# Designing a minibinder against a DUF7793 protein

The target is a DUF7793 domain-containing protein from Crocinitomicaceae.

Target sequence: MEHKFSAGTVERISNVLKITYDKSSPVTLADMKEITTIREQLFGNSNYASLIDLRGEVNLTKEARDYATNHSVIKKLRVAEVLLVNNFAEKLGVHTYVKFFRFKDNVTVMTDEDNALHWLGREFDKHKVKA

Starting binder sequence: SKREKLERKKRKNKRFLMKTFRKASPSERKEILKSLRNLAASVKADAKDSSDDDDYDEIEAFIELVDDFDEEALEYLEEKERRN

Folding the sequences together gives this model.
Amino acid sequence: MEHKFSAGTVERISNVLKITYDKSSPVTLADMKEITTIREQLFGNSNYASLIDLRGEVNLTKEARDYATNHSVIKKLRVAEVLLVNNFAEKLGVHTYVKFFRFKDNVTVMTDEDNALHWLGREFDKHKVKA
Amino acid sequence: SKREKLERKKRKNKRFLMKTFRKASPSERKEILKSLRNLAASVKADAKDSSDDDDYDEIEAFIELVDDFDEEALEYLEEKERRN
Repeated sequence: MEHKFSAGTVERISNVLKITYDKSSPVTLADMKEITTIREQLFGNSNYASLIDLRGEVNLTKEARDYATNHSVIKKLRVAEVLLVNNFAEKLGVHTYVKFFRFKDNVTVMTDEDNALHWLGREFDKHKVKA
Repeated sequence: SKREKLERKKRKNKRFLMKTFRKASPSERKEILKSLRNLAASVKADAKDSSDDDDYDEIEAFIELVDDFDEEALEYLEEKERRN
């Protein structure tokens, strides 16, 4: 079941929070806080895995990006993340960015949604066992 | 040291980028260059708006990596044009 918000949709798929954007103007911090509200409704304070669909043309403000990446509750609860991109060139570029700026996070970049969901499920199960 | 770690990171990523670039199709090569140029521009814009100086060395290293890759990739393409 998809949940609409100001900048797109949020959906829970098993233990994965899938976020899709449909906003042409930059996604703001306020938009990100709407996602947090929906996450709390769907997961409470439980761990989750994140699937961020970047295949549309998506721009986030610096504040929105910082919040999604670094907010203390998000960092505590998010066990893994996939950035879903259109093609190999985007994957290579975004992967390089991740290795520089997100190297401490359990984050990867993929072009195929089914592969992303499979990987996220495995990463979530690994975290559950290591607790 | 932090500077030594950043230089190693730049070298490893540049080697990977060039290996991948040489194997890519002509259209993929154009898209790779465009993607990295756009990312570097975005990272550079974020640095101008940031009050956090702790990230400056990583940002500078990333921008230098993209510039170094772009230069080497264009040299590679020029060399391939001369061979055709």

All structures and binding outcomes described here are computed predictions, not measurements.

## 1. A24G

Changing the binder's A24 to glycine leaves predicted affinity about the same. The residue sits in the loop between the first two helices, and neither alanine nor glycine makes lasting contact with the target. Elsewhere, binder E58 picks up target F101, with no evident benefit. The starting design remains the current lead.

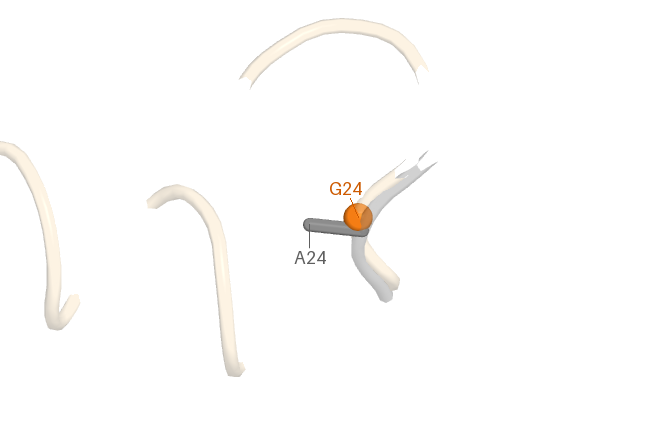
A24G, with no target residue near enough to draw; close-ups show the old side chain in gray, the new one in orange and target residues in blue. Throughout, dashed lines are the polar contacts of just the one model drawn; only those that persist from model to model count as bonds in the text.

## 2. E28N

With E28N in binder helix 2, the modelled interface holds steady. Glutamate only grazes target F88 and A89, and the shorter, neutral asparagine does likewise. The negative charge appears to matter little at this edge of the interface. The change is not kept.

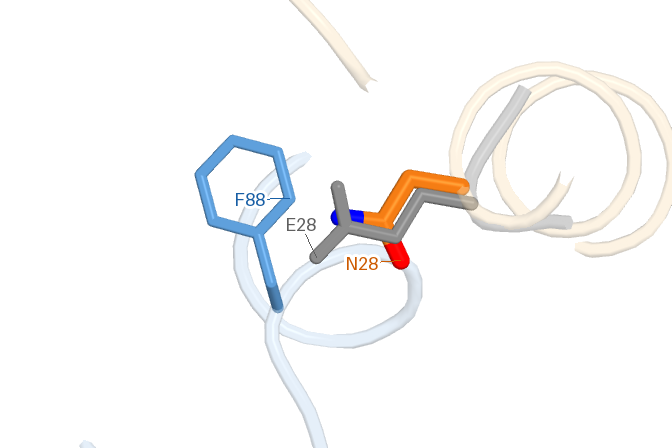
E28N beside target F88.

## 3. K9I and L17I

This design makes two changes in binder helix 1, K9I and L17I, and predicted affinity falls. Lysine at position 9 lies against target F100 and hydrogen-bonds to the backbone of target K99 and F100. Isoleucine keeps the ring contact, but its hydrocarbon side chain cannot form hydrogen bonds. At position 17, isoleucine still meets target L92 and adds T96.

The lost polar contact is a plausible cause, although placing a beta-branched residue at helical position 17 could also contribute. The two effects cannot be separated, and both changes are dropped.

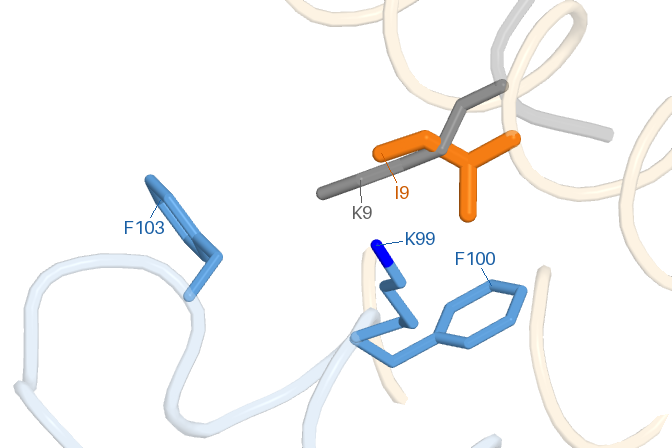
K9I with target K99, F100 and F103.

## 4. S27K

S27K makes no appreciable difference to predicted affinity. Neither serine nor the longer, positive lysine engages the target from this spot in binder helix 2. Contacts shuffle elsewhere: binder S50 replaces D46 against target K62, and binder E58 replaces V43 against target F101. The current lead stays as it is.

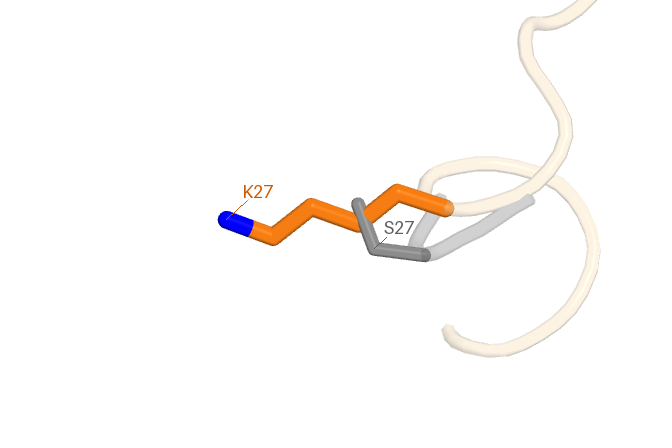
S27K, with no target residue close enough to show.

## 5. K9R

Arginine replaces the binder's K9, and the modelled interface improves. The hydrogen bond to the backbone of target K99 goes, but arginine keeps the one to F100 and still rests on that residue's ring. It also reaches F103 in a target loop.

Arginine's flat guanidinium group can both donate hydrogen bonds and lie against aromatic rings, which probably suits a site offering backbone oxygen beside phenylalanines. This design becomes the current lead.

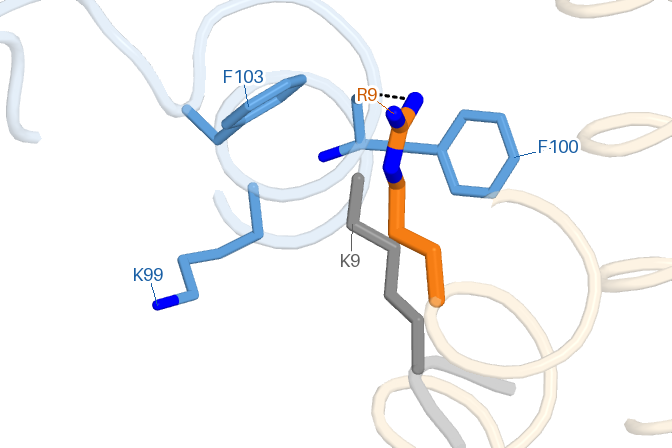
K9R alongside target K99, F100 and F103.

## 6. R9Y

Predicted affinity falls when the binder's new R9 becomes tyrosine. The ring touches target F100, but the backbone hydrogen bond and the contact with target F103 both disappear. A contact gained between binder I59 and target F101 does not compensate.

Like isoleucine earlier, tyrosine offers nonpolar surface without forming the polar link. The position seems to favor a long, flexible donor that can reach the target backbone, so R9 stays.

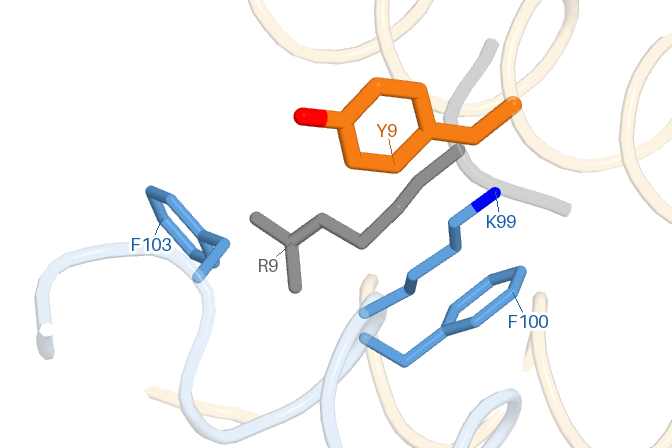
R9Y near target K99, F100 and F103.

## 7. K10Y

The next change, K10Y in binder helix 1, leaves the modelled interface about as good as before. Lysine leans on target F100, whereas tyrosine only brushes it. Binder E28 gains contact with target F88, and binder D46 loses its packing against target K62. An aromatic ring beside F100 brings no apparent advantage here, and K10 is retained.

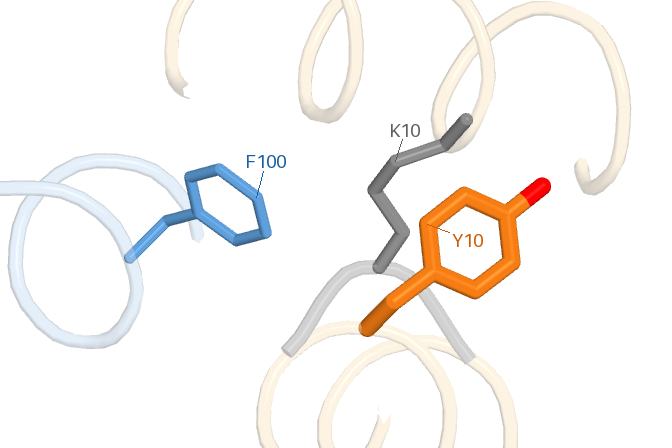
K10Y next to target F100.

## 8. L17Y

With L17Y, the modelled interface deteriorates sharply. Leucine in binder helix 1 sits against target L92. Tyrosine keeps that contact and both touches and hydrogen-bonds to target T96, while binder L36 also meets T96.

These added contacts do not explain the decline. One possibility is that a large ring with a polar tip fits poorly in a space that leucine fills comfortably. A new hydrogen bond is no guarantee of a better design, and L17 stays.

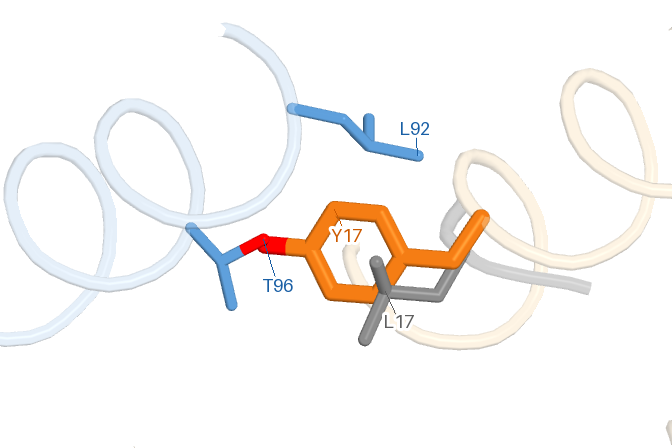
L17Y with target L92 and T96.

## 9. S50P and D55P

Two prolines enter the binder together, S50P in the loop after helix 2 and D55P in helix 3, and predicted affinity is essentially unchanged. S50 has only a glancing contact with target K62, D55 has no stable partner on the target, and neither proline engages it. Binder S35 settles against target A89.

Proline restricts the backbone, but any stiffening of this region yields no net gain. Neither change is carried forward.

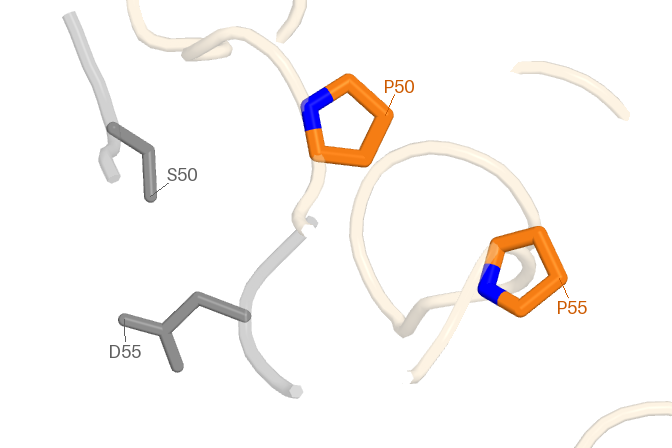
S50P and D55P, with the old binder overlaid on the new pose and no target residue close enough to draw.

## 10. L65Y

L65Y, in binder helix 3, makes predicted affinity fall steeply. Leucine rests against target F100, and tyrosine extends that contact to target T96. Binder N13, L36 and D55 gain contacts with target K99, T96 and K62, respectively. Binder R9, however, loses both its hydrogen bond and its packing with F100.

The larger side chain may crowd the space around F100 and disturb the arrangement that lets arginine reach it. The current lead keeps L65.

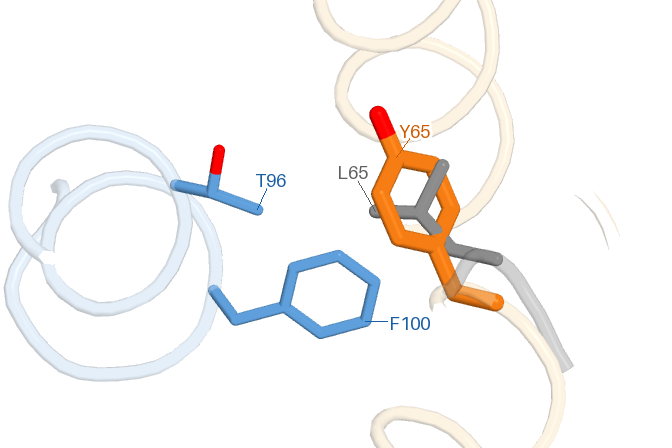
L65Y against target T96 and F100.

## 11. I32R

The modelled interface deteriorates badly with I32R. In the current lead, this isoleucine in binder helix 2 nestles against target F88, A89 and L92. With arginine, the binder cannot be placed reliably on the target, so no new contacts can be described.

The likely difficulty is a long, charged side chain in a nonpolar patch, where burial would cost it water and offer no compensating partner. The change is discarded.

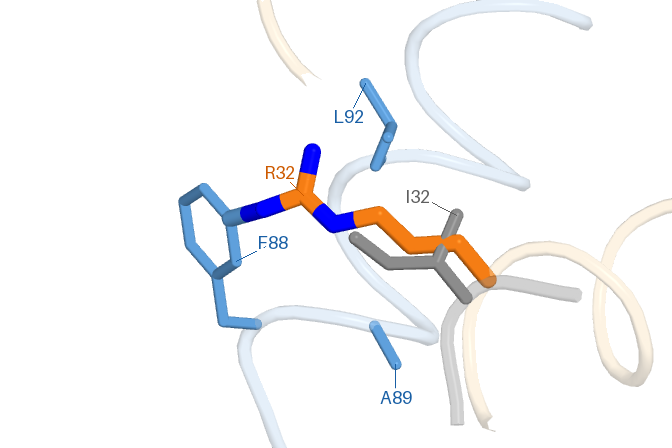
I32R and target F88, A89 and L92.

## 12. I32F

Phenylalanine at the same binder position, I32F, also makes predicted affinity fall, though less severely. It keeps target L92 but loses F88 and A89. Binder E28 touches F88 and binder F16 reaches target K99, without making up the difference.

Being hydrophobic is apparently not enough. Isoleucine's compact, branched shape seems to fit this patch better than a flat ring does, and I32 stays.

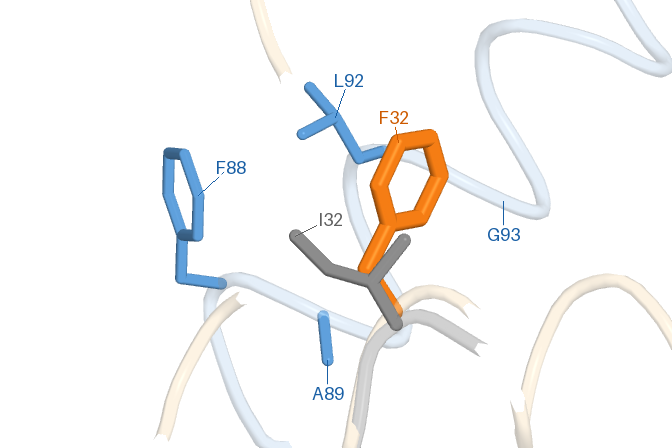
I32F among target F88, A89, L92 and G93.

## 13. F62T

Shrinking the binder's F62 to threonine leaves predicted affinity about level. From helix 3, phenylalanine spans target T96, Y97, F100 and F101, whereas threonine reaches only F101. Binder R9 also loses its backbone hydrogen bond, and binder V43 loses target Y97.

New contacts from binder N13 to target K99 and F100, and from binder L36 to target T96, may offset this, but the contacts do not clearly explain the tolerance. The result also suggests that losing the R9 hydrogen bond cannot alone account for the decline with L65Y. The current lead retains F62.

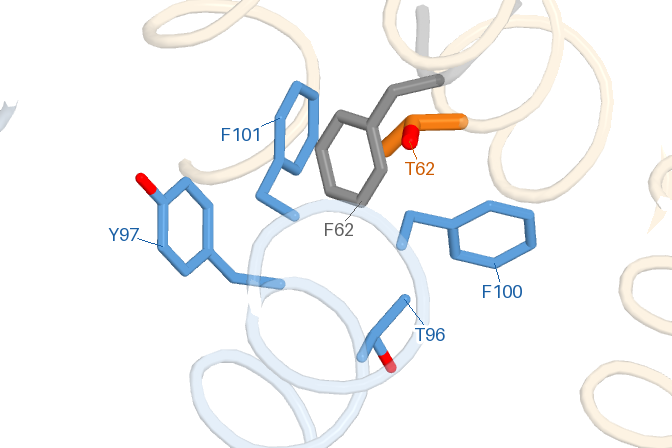
F62T facing target T96, Y97, F100 and F101.

## 14. I32L and V43L

Leucine goes into two positions of binder helix 2, I32L and V43L, and the modelled interface deteriorates. L32 keeps target L92 but gives up F88 and A89, as phenylalanine did. L43 keeps target F101 but gives up Y97.

In helix 1, binder F16 and L17 come away from target L92, and binder T20 from target F88. Gains by binder E28, E31 and L36 against target F88, A89 and T96, respectively, do not rescue the design. Even conservative swaps can apparently unsettle the packing, although neither change can be blamed individually. Both are dropped.

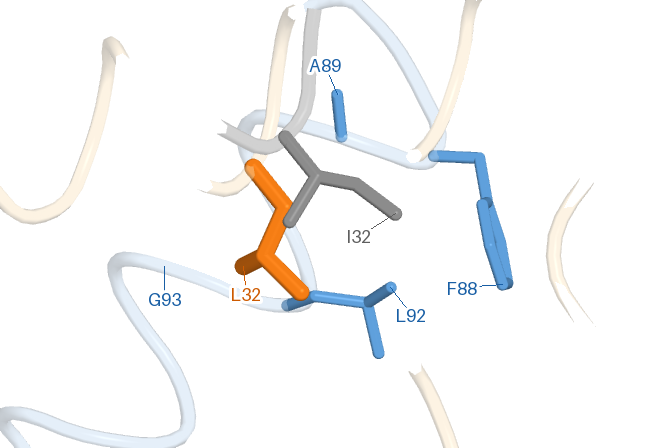
I32L with target F88, A89, L92 and G93.

## 15. S35V

Predicted affinity rises with S35V in binder helix 2. Serine only skims target A89, E90 and G93, while valine makes firm contact with A89 and E90.

Replacing a small polar side chain with a branched nonpolar one probably fills a shallow gap and extends the hydrophobic surface beside binder I32, one turn away. This design, carrying K9R and S35V, becomes the current lead.

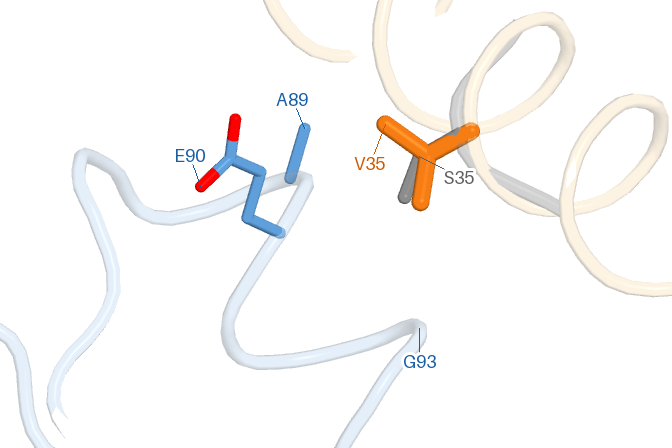
S35V beside target A89, E90 and G93.

## 16. E31Q

E31Q has little effect on the modelled interface. Glutamate in binder helix 2 lightly touches target A89, and glutamine makes similarly faint contact with target N87 and A89. As at position 28, removing a negative charge on the rim seems unimportant. The change is not adopted.

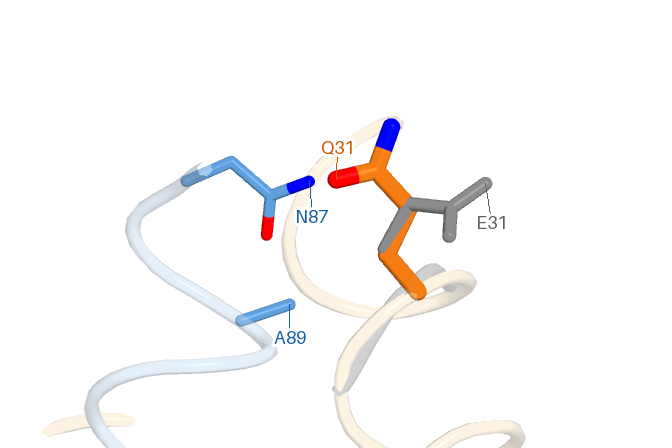
E31Q near target N87 and A89.

## 17. L36M and S42M

This design places two methionines in binder helix 2, L36M and S42M, and predicted affinity rises. L36 lies over target G93, and methionine keeps that contact while extending to T96. S42 has no persistent target contact, whereas M42 reaches target R65 and Y97. Binder K10 loses its contact with target F100, and binder L17 with target T96.

Methionine is long, unbranched and flexible, which may let it follow the target helix at position 36 and lie along the tyrosine ring and arginine side chain at position 42. The gain belongs to the pair, since neither change is tested alone. Both are kept.

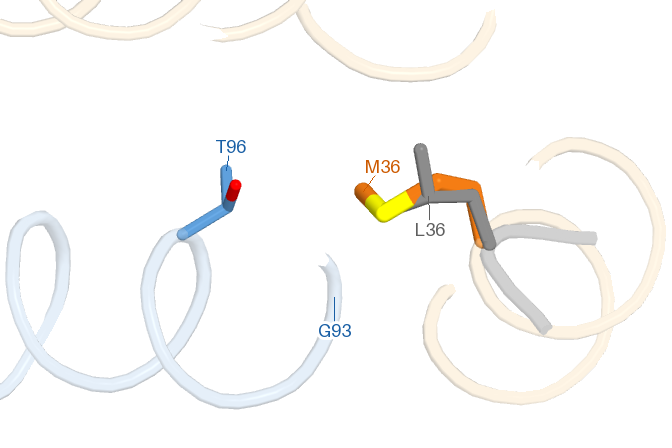
L36M with target G93 and T96.

## The best design

The best design carries K9R, S35V, L36M and S42M. Its predicted binding is far better than that of the start, and its interface is modelled with confidence.

Final binder sequence: SKREKLERRKRKNKRFLMKTFRKASPSERKEILKVMRNLAAMVKADAKDSSDDDDYDEIEAFIELVDDFDEEALEYLEEKERRN

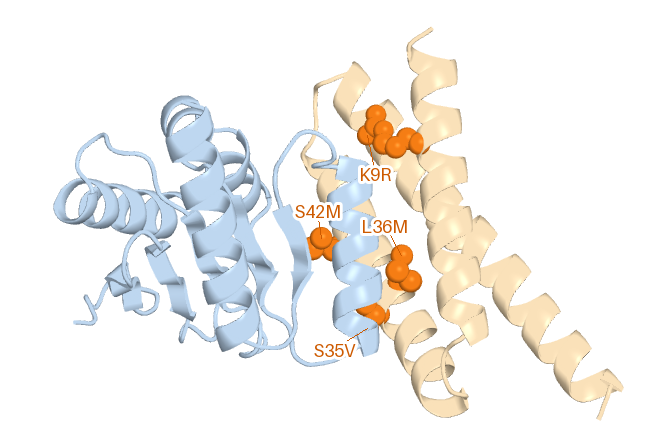
The whole final complex, with the target in pale blue, the binder in pale orange and side chains that differ from the start as orange spheres.

## What this target wants from a binder

The predictions favor a closely fitted, mostly nonpolar surface along the target's helical stretch from F88 to F101. At one end, binder F16, L17, T20 and I32 gather around target L92, with I32 also covering F88 and A89. Isoleucine is the best residue tried at position 32, and leucine at 17. In the middle, the models favor a small hydrophobic valine at 35 against target A89 and E90, and methionines, as a pair, at 36 and 42 reaching target T96, Y97 and R65. Binder L39 covers target G93, and binder V43 meets target Y97 and F101.

At the other end, binder L6, A61, F62 and L65 surround target F100, although position 62 tolerates threonine. Position 9 does best with arginine, which combines a backbone hydrogen bond to F100 with contact against F100 and F103. Binder D46 forms a salt bridge with target R65, while binder D49 lies near the like-charged target E63; neither position is tested.

The predictions argue against tyrosine at binder positions 9, 17 and 65, and against arginine or phenylalanine at 32. The changes tried at peripheral positions 10, 24, 27, 28, 31, 50 and 55 make little difference. Overall, the models favor preserving the snug aliphatic contacts and adding nonpolar reach where small polar side chains leave the target uncovered.